Side-chain substitutions in a minibinder against an antibiotic biosynthesis monooxygenase

The site on this gammaproteobacterial antibiotic biosynthesis monooxygenase posed a problem of mixed chemistry. Its helices, strands and loops set nonpolar side chains close to acidic and basic ones, so a binder had to cover greasy surface while accommodating nearby charges. All structures and binding outcomes described here were computed, and none was measured.

Target sequence: MSYQLIVQFKVKDGKADQFVEIMQNAKSRIAEAPGCQGVEVLLSADNPNKVVLSEVWETTELHDQYAAKMRESGSMDQMATFLDGMPESEIFEIK

Starting sequence of the 87-residue binder: SEESEEERDRAQERIYRFFAERAYKSVNILLEERSDLSEDQKRRLLDAKSKFEDLFERAETEPFSALKEDFRRAYNEFRDVLEEILQ

Modelled complex:
Amino acid sequence: MSYQLIVQFKVKDGKADQFVEIMQNAKSRIAEAPGCQGVEVLLSADNPNKVVLSEVWETTELHDQYAAKMRESGSMDQMATFLDGMPESEIFEIK
Amino acid sequence: SEESEEERDRAQERIYRFFAERAYKSVNILLEERSDLSEDQKRRLLDAKSKFEDLFERAETEPFSALKEDFRRAYNEFRDVLEEILQ
């Protein structure tokens, strides 16, 4: 049984291309994490400021472990300057 | 249902908390390591720091629905000052 996490980012006007590059780097890191089964970066065809990070995880616990590791990384979160607010997310069980 | 709404609130809280905790760490790094902050920027970072600390404490006992807007506000305050600093 696996889970799909959808994270939706509202990106500031004119910043989507740079943000997608940041997300491609994040995709590479996430793909190496224990329990990650796939990652995609999606740019909305209808909304040029909507970027989605789609992650597939073996268990929610393995995702939570990765998230905790990233919170402890110590890197400054410059990603905030690209965003028009807090990202939204939903997690789904893959049947 | 009430259980279904609670599950959505928990899922939403995870992402809000993730980004808020990263923002909080960034505020602390800026206050510790930047020597070029204006007095106004220092005040705004200290204010954001205090708001995040209050939200993390309240999250122990309050439902996320009561905190969601305050998380958004604190995050946006951090973002606005960070943009000025990084220009």

The binder faced the target with its first and third helices. Each trial mutated the reference, meaning the best design so far, and was compared with it. Mutations always refer to the binder, and the residues they contacted belong to the target.

Trial 1 introduced Ala20Gly + Glu21Asp + Leu30Tyr into the first helix. Ala20 had grazed target Met86, Glu21 had formed a salt bridge with Arg71, and Leu30 had rested on Met76. The mutations were predicted to weaken binding. Asp21 still touched Arg71 but lost the bridge, while Tyr30 hydrogen-bonded to Asp77. The shorter acid may have lacked reach, and glycine may have destabilized the helix.

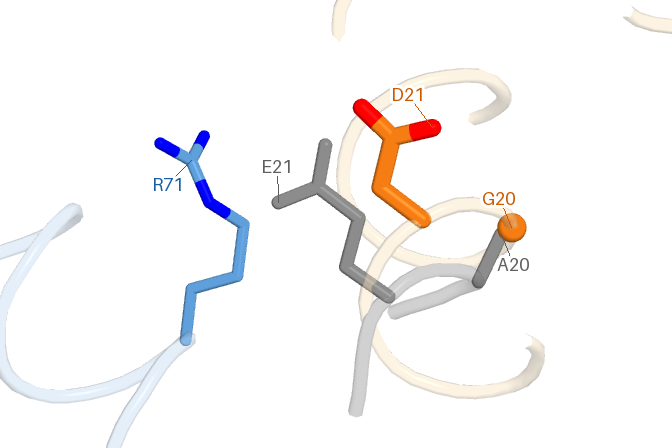
Glu21Asp and Ala20Gly near target Arg71, with old side chains in gray, new ones in orange and target residues in blue. These views use one predicted model apiece and draw its polar contacts as dashes; the discussion ignores those that don't recur across predictions.

Trial 2 tested Phe18Thr + Phe19Leu + Leu86Phe. Phe18 had lain against target Ala67, Met70 and Arg71, Phe19 against Phe9, Met79, Met86 and Pro87, and Leu86 against Gln78. In the prediction, the combination appeared highly detrimental to binding. No reliable pose emerged. Shrinking two adjacent aromatics plausibly removed much nonpolar contact, although the change at position 86 could also have contributed.

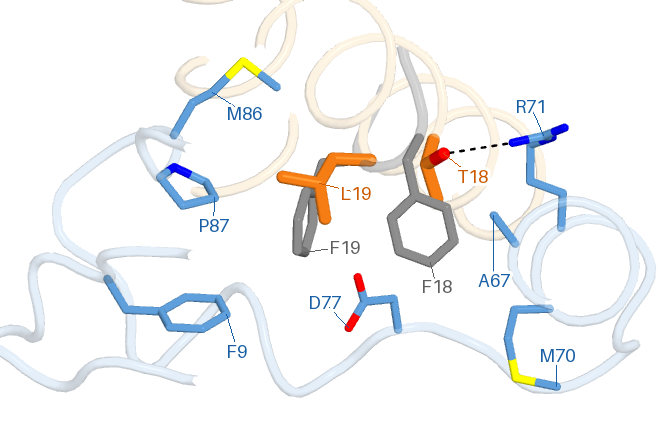
Phe19Leu and Phe18Thr with target Phe9, Ala67, Met70, Arg71, Met86 and Pro87.

Trial 3 combined Ile15Tyr + Arg22Lys. Ile15 had touched target Ser89, and Arg22 had paired with Asp77 while hydrogen-bonding to the Met70 backbone. The model indicated a probably worse binder. Tyr15 reached Leu5 and His63 as well as Ser89, whereas Lys22 bonded to the Ser75 backbone and touched Asp77 without a salt bridge. The ring's wider reach evidently did not offset the cost of its bulk or of the altered polar contacts.

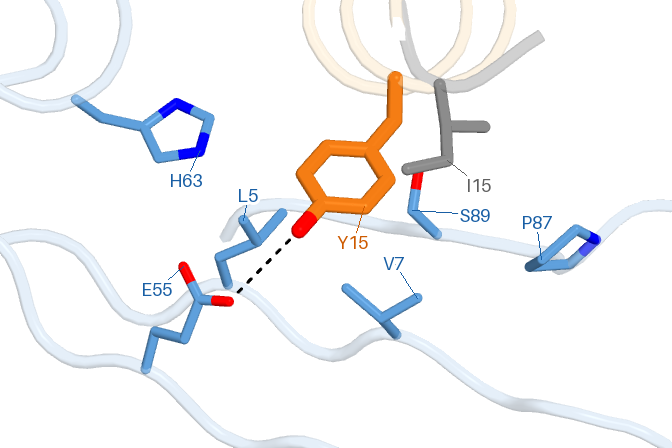
Ile15Tyr with target Leu5, Val7, His63 and Ser89.

Trial 4 placed Phe78Tyr + Leu86Phe in the third helix, where the original residues had contacted target Ala80 and Gln78, respectively. With these in place, the binder was predicted to fall far short of the reference. The complex could not be modelled with confidence. Leu86Phe had now accompanied two such results, suggesting a poor fit for the ring, but it was never tested alone.

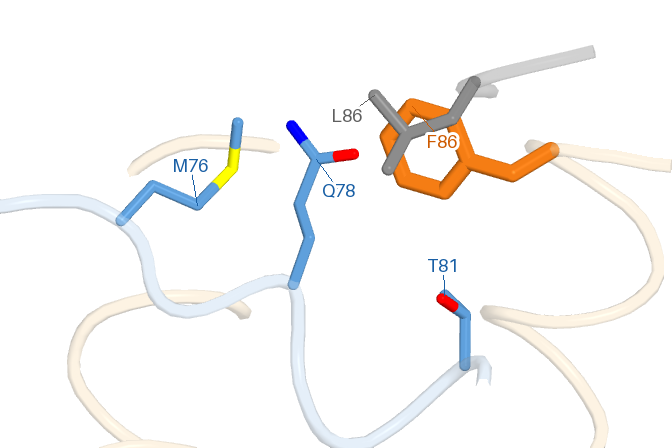
Leu86Phe with target Met76, Gln78 and Thr81.

Trial 5 made Arg8Gln + Ser26Thr in the first helix. Arg8 had no persistent partner, while Ser26 had touched target Met76 and hydrogen-bonded to the Asp77 backbone. These mutations were predicted to strengthen binding, and the variant became the reference. Gln8 bonded to the backbone of Ile91, Thr26 kept both of serine's contacts, and binder Lys25 gained a bond to the target Ser73 backbone. Engaging the target strand with a neutral amide may have helped secure this end of the helix.

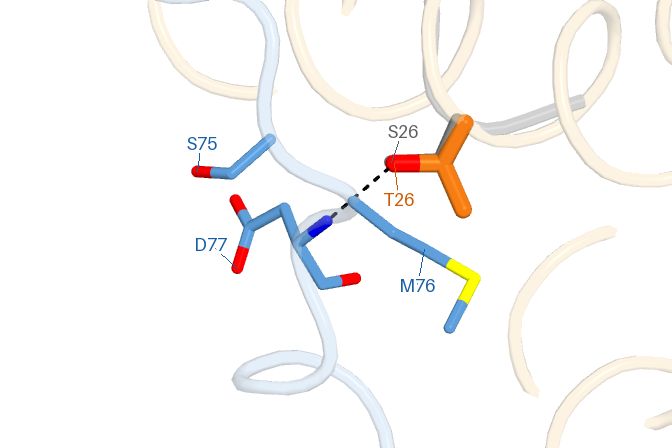
Ser26Thr with target Ser75, Met76 and Asp77.

Trial 6 examined Arg22Met + Arg72Gln. Arg22 had bridged to target Asp77 and bonded to Ser73 and the Met70 backbone, while Arg72, in the third helix, had bridged to Glu88. The pair appeared detrimental to predicted binding. Met22 lay against Arg71, and Gln72 contacted Gly85 and Met86, bonding to the latter's backbone. Two salt bridges had gone at once, and either loss might have been responsible.

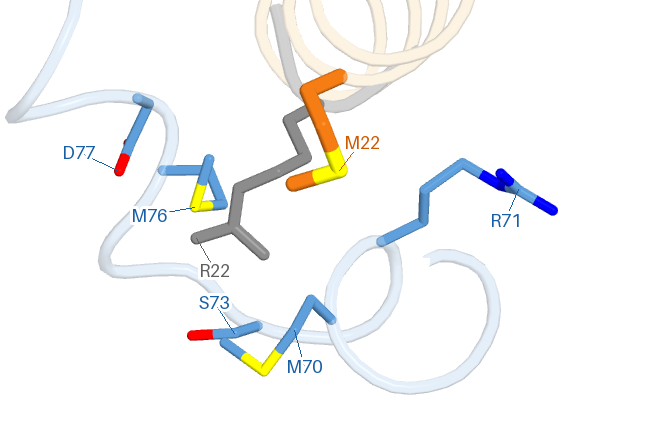
Arg22Met with target Met70, Arg71, Ser73, Met76 and Asp77.

Trial 7 introduced Phe18Ile + Arg22Leu + Glu83Tyr. Phe18 had covered target Ala67, Met70 and Arg71, Arg22 had held its polar contacts around Asp77, and Glu83 had paired with Lys12 and touched Thr81. The result was computed to be a probably better binder and was carried forward. Ile18 met Ala67, Arg71 and Met76, Leu22 settled against Asp77, Met79 and Ala80, and Tyr83 lay on Lys12. Nonpolar packing seemed to outweigh two lost salt bridges, though no single mutation could be credited.

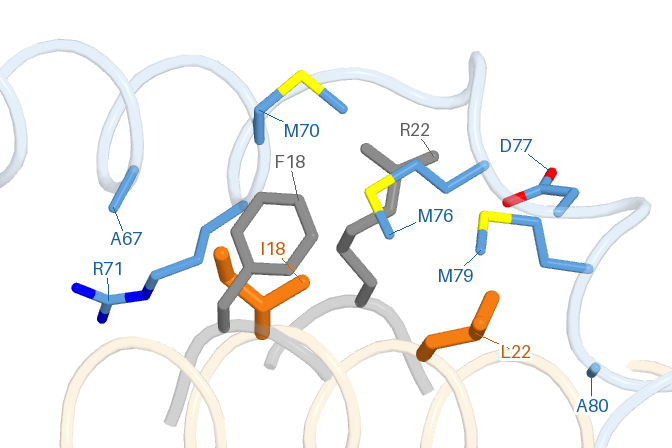
Arg22Leu and Phe18Ile with target Ala67, Arg71, Met76, Asp77, Met79 and Ala80.

Trial 8 tested Ile15Leu + Leu82Phe + Leu86Lys. Ile15 had packed against target Val7 and Ser89, Leu82 had skimmed Ala80 and Thr81, and Leu86 now rested on Thr81. So mutated, the binder was expected to underperform the reference by a wide margin. Leu15 kept Val7 but exchanged Ser89 for Pro87 and Glu88, Phe82 touched Thr81, and Lys86 found no stable partner. Displacement along the strand and loss of the nonpolar contact at the binder's end were both plausible causes.

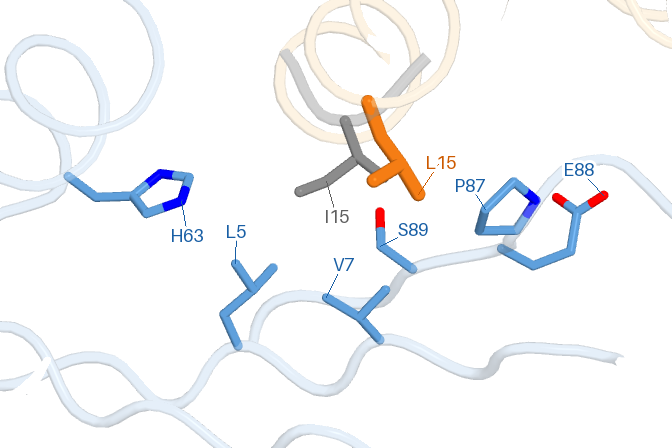
Ile15Leu with target Val7, Pro87, Glu88 and Ser89.

Trial 9 paired Glu7Tyr + Leu86Ile, near opposite ends of the binder. Glu7 had only brushed target Ile91, and Leu86 had contacted Thr81. The mutations were computed to weaken binding. Tyr7 reached Tyr3 and Thr60, and Ile86 retained Thr81, but binder Arg14 and Glu21 lost packing against target Ala67 and Arg71, respectively. A peripheral gain may have come at the expense of more central contacts.

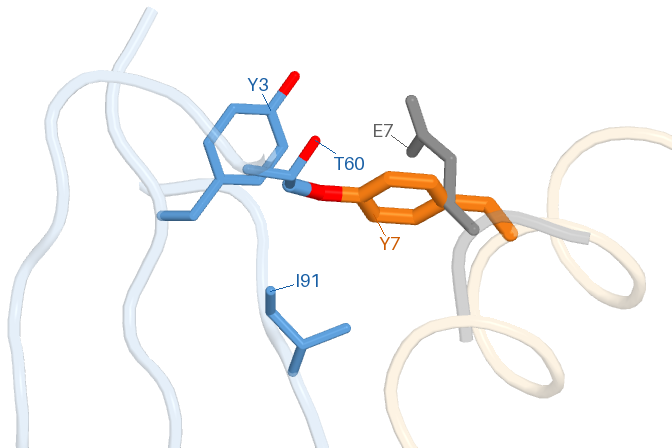
Glu7Tyr with target Tyr3, Thr60 and Ile91.

Trial 10 made Tyr16Ser + Leu86Asn. Tyr16 had lain across target Met86 and Glu88, hydrogen-bonding to the latter, and Leu86 had rested on Thr81. The changes appeared strongly detrimental to modelled binding. Ser16 retained only Met86, and Asn86 scarcely reached Thr81. Small polar residues probably covered too little surface, despite new bonds from binder Gln12 to target Pro87 and Ser89.

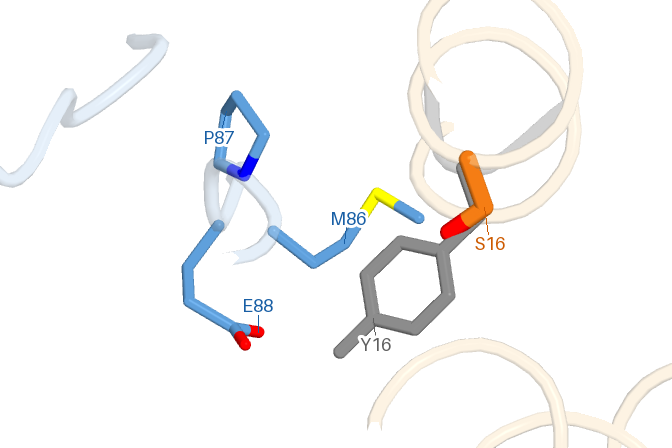
Tyr16Ser with target Met86, Pro87 and Glu88.

Trial 11 combined Glu21Lys + Leu22Glu + Phe71Glu. Glu21 had paired with target Arg71, Leu22 had contacted Asp77, Met79 and Ala80, and binder Phe71 had lightly touched Met86. The prediction pointed to a much worse binder, with no dependable pose. Charge repulsion was a likely cause, since the previous arrangement would have put lysine beside target Arg71 and glutamate beside Asp77. Replacing Phe71 with an acid might also have disturbed the binder's fold.

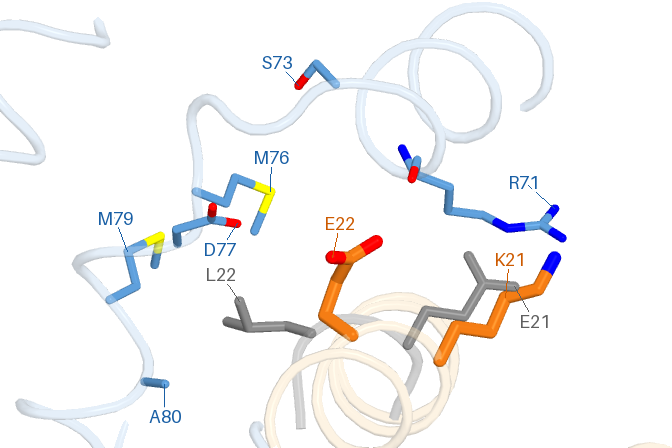
Leu22Glu and Glu21Lys, laid onto the earlier design's pose, with target Arg71, Asp77, Met79 and Ala80.

Trial 12 examined Arg14Gln + Ile18Met + Arg72Gln. Arg14 had touched target Ala67 and bridged to Asp64, Ile18 had contacted Ala67, Arg71 and Met76, and Arg72 had bridged to Glu88. With these mutations, the binder was predicted to trail the reference badly. Met18 kept the same partners, while each glutamine reduced a salt bridge to a hydrogen bond. Binder Arg10 and Lys68 took up bridges to the two target acids, apparently without compensating.

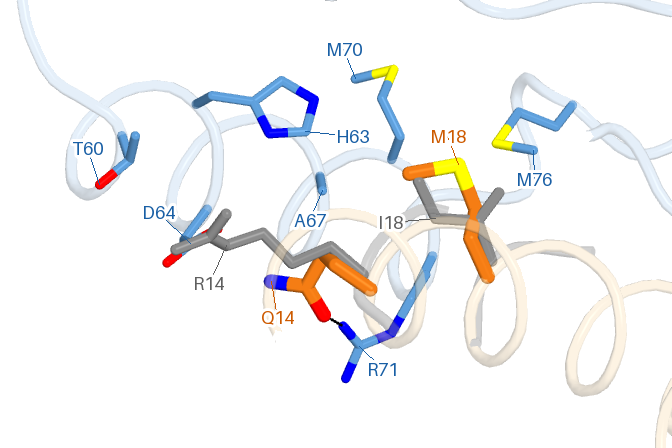
Arg14Gln and Ile18Met with target Asp64, Ala67, Arg71 and Met76.

Trial 13 introduced Phe19Trp + Glu21Gly. Binder Phe19 had sat among target Phe9, Met76, Met79, Leu83 and Pro87, and Glu21 had paired with Arg71. The mutations were predicted to weaken binding. Trp19 kept most of these partners and reached Ala80 and the target's own Phe19, but Gly21 made no lasting contact. The larger ring seemed to be accommodated, so the lost bridge or glycine's flexibility may have mattered more.

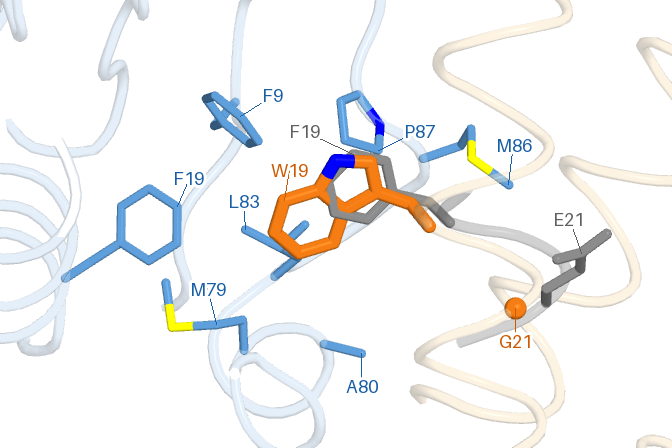
Phe19Trp and Glu21Gly with target Phe9, Phe19, Met79, Ala80, Leu83 and Pro87.

Trial 14 tested Ile18Leu + Leu22Phe + Arg79Ile. Ile18 had contacted target Ala67, Arg71 and Met76, Leu22 had contacted Asp77, Met79 and Ala80, and Arg79 had held Asp84 by a salt bridge and a backbone hydrogen bond. The set appeared severely detrimental to computed binding. Its pose was too uncertain to assign contacts. A rigid ring may have crowded position 22, and isoleucine could not have reproduced the polar bonds to Asp84.

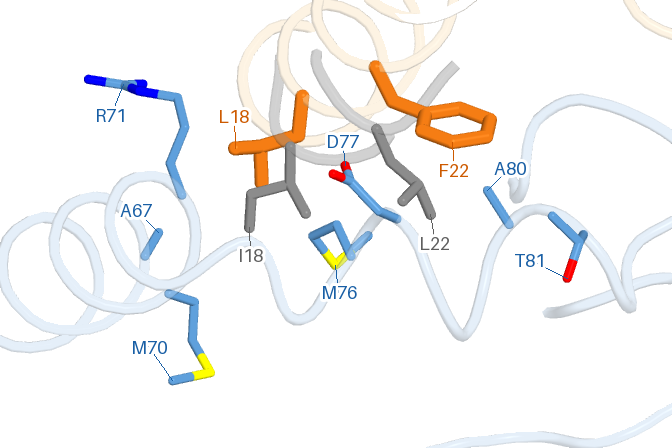
Leu22Phe and Ile18Leu with target Ala67, Arg71, Met76, Asp77 and Ala80.

Trial 15 paired Glu21Gln + Arg72Tyr, at positions that had formed salt bridges with target Arg71 and Glu88, respectively. This was modelled as probably a far worse binder. Gln21 still touched Arg71 and Tyr72 lay on Met86, but both bridges vanished, as did the hydrogen bond from binder Tyr16 to target Glu88. Because glutamine nearly matches glutamate in shape, the result suggested that charge mattered at one or both positions.

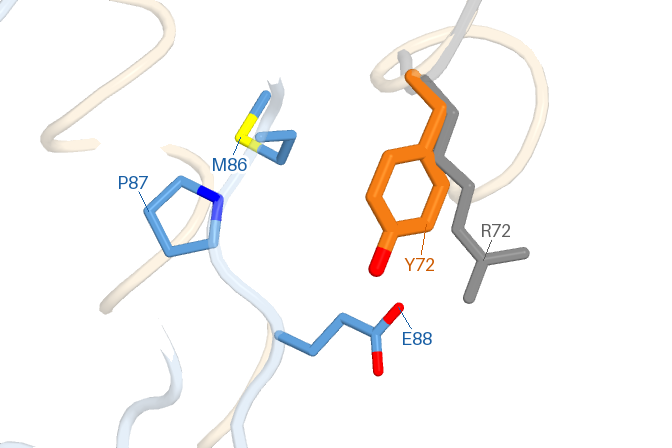
Arg72Tyr with target Met86, Pro87 and Glu88.

Trial 16 made Arg14Gln + Ile15Thr + Thr26Val. Arg14 had engaged target Asp64 and Ala67, Ile15 had contacted Val7 and Ser89, and Thr26 now rested on Ala80. With these in place, the binder was predicted to underperform the reference. Gln14 kept only Ala67, Thr15 touched Pro87 and hydrogen-bonded to Ser89 but left Val7, and Val26 merely grazed Asp77 and Ala80. The new bond probably did not repay the diminished contacts at all three positions.

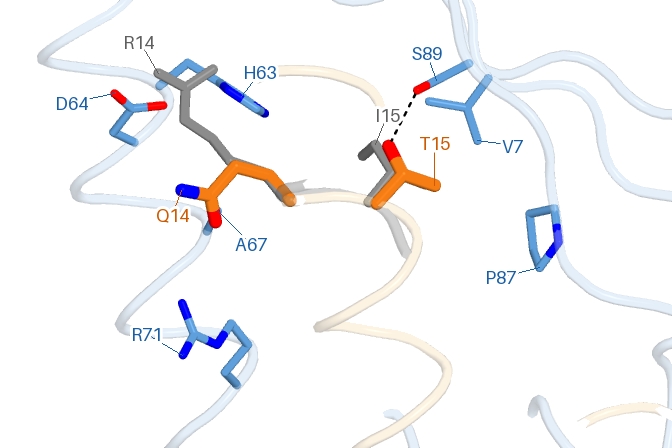
Ile15Thr and Arg14Gln with target Val7, Asp64, Ala67, Pro87 and Ser89.

Trial 17 combined Leu22Met + Lys25Arg. Leu22 had contacted target Asp77, Met79 and Ala80, and Lys25 had formed a salt bridge with Asp77. The mutations were predicted to strengthen binding and were retained. Met22 added Met76 to leucine's partners, and Arg25 kept the bridge while bonding to the Arg71 backbone, although binder Arg14 lost its bridge to target Asp64. Flexible packing beside a versatile cation plausibly suited this surface. Met22 had also featured in the setback of trial 6, but with different neighbors and without Arg72, so its value may have depended on context.

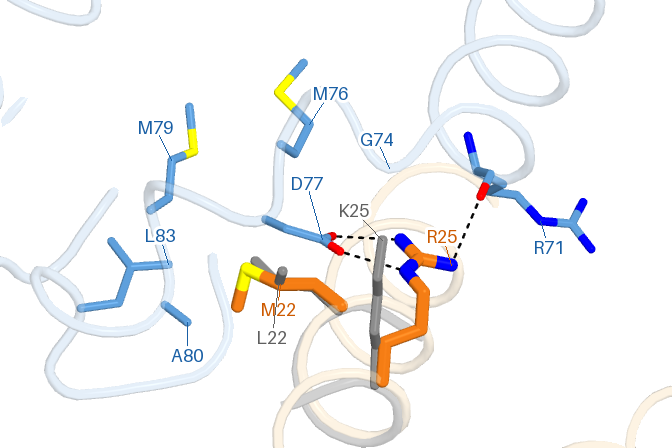
Leu22Met and Lys25Arg with target Arg71, Met76, Asp77, Met79 and Ala80.

This variant was the best overall, with a confidently modelled interface and far better predicted binding than the starting design. It carried Arg8Gln + Phe18Ile + Arg22Met + Lys25Arg + Ser26Thr + Glu83Tyr.

Final sequence: SEESEEEQDRAQERIYRIFAEMAYRTVNILLEERSDLSEDQKRRLLDAKSKFEDLFERAETEPFSALKEDFRRAYNEFRDVLYEILQ

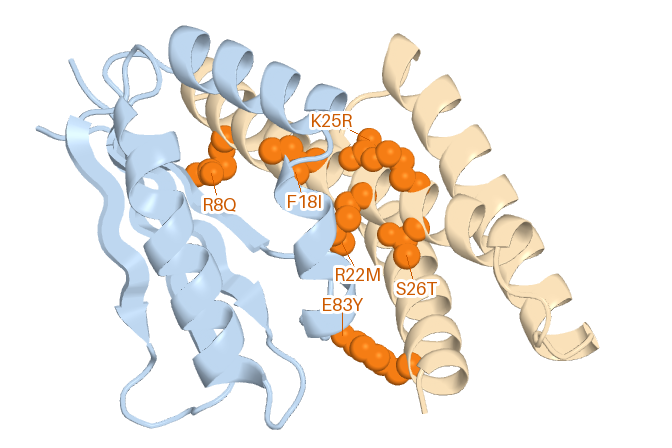
The whole final complex, with the target in pale blue, the binder in pale orange and side chains that differ from the start as orange spheres.

Taken together, the predictions favored a nonpolar center on the binder's first helix, although mutations were always tested in groups and individual preferences remained inferences. The center comprised Ile15 against target Val7 and Ser89, Ile18 against Ala67, Arg71 and Met76, Phe19 among Phe9, Met79, Leu83 and Pro87, and methionine or leucine at position 22 near Met79 and Ala80.

Around it, the predictions favored complementary charges: binder Glu21 for target Arg71, Arg25 for Asp77, Arg72 for Glu88 and Arg79 for Asp84. Binder Arg14 was best retained near target Asp64, even though its bridge did not persist. The edges suited binder Gln8 against the target Ile91 backbone, Tyr16 against Met86 and Glu88, Tyr83 against Lys12, and Leu86 against Thr81.

The predictions argued against shortening, neutralizing or reversing the acid at binder position 21, removing the charge at 72, shrinking the aromatics at 16 and 19, and placing an acid or a ring at 22. Every variant that replaced Ile15 or Leu86 also fared worse, including those with near-identical aliphatic side chains.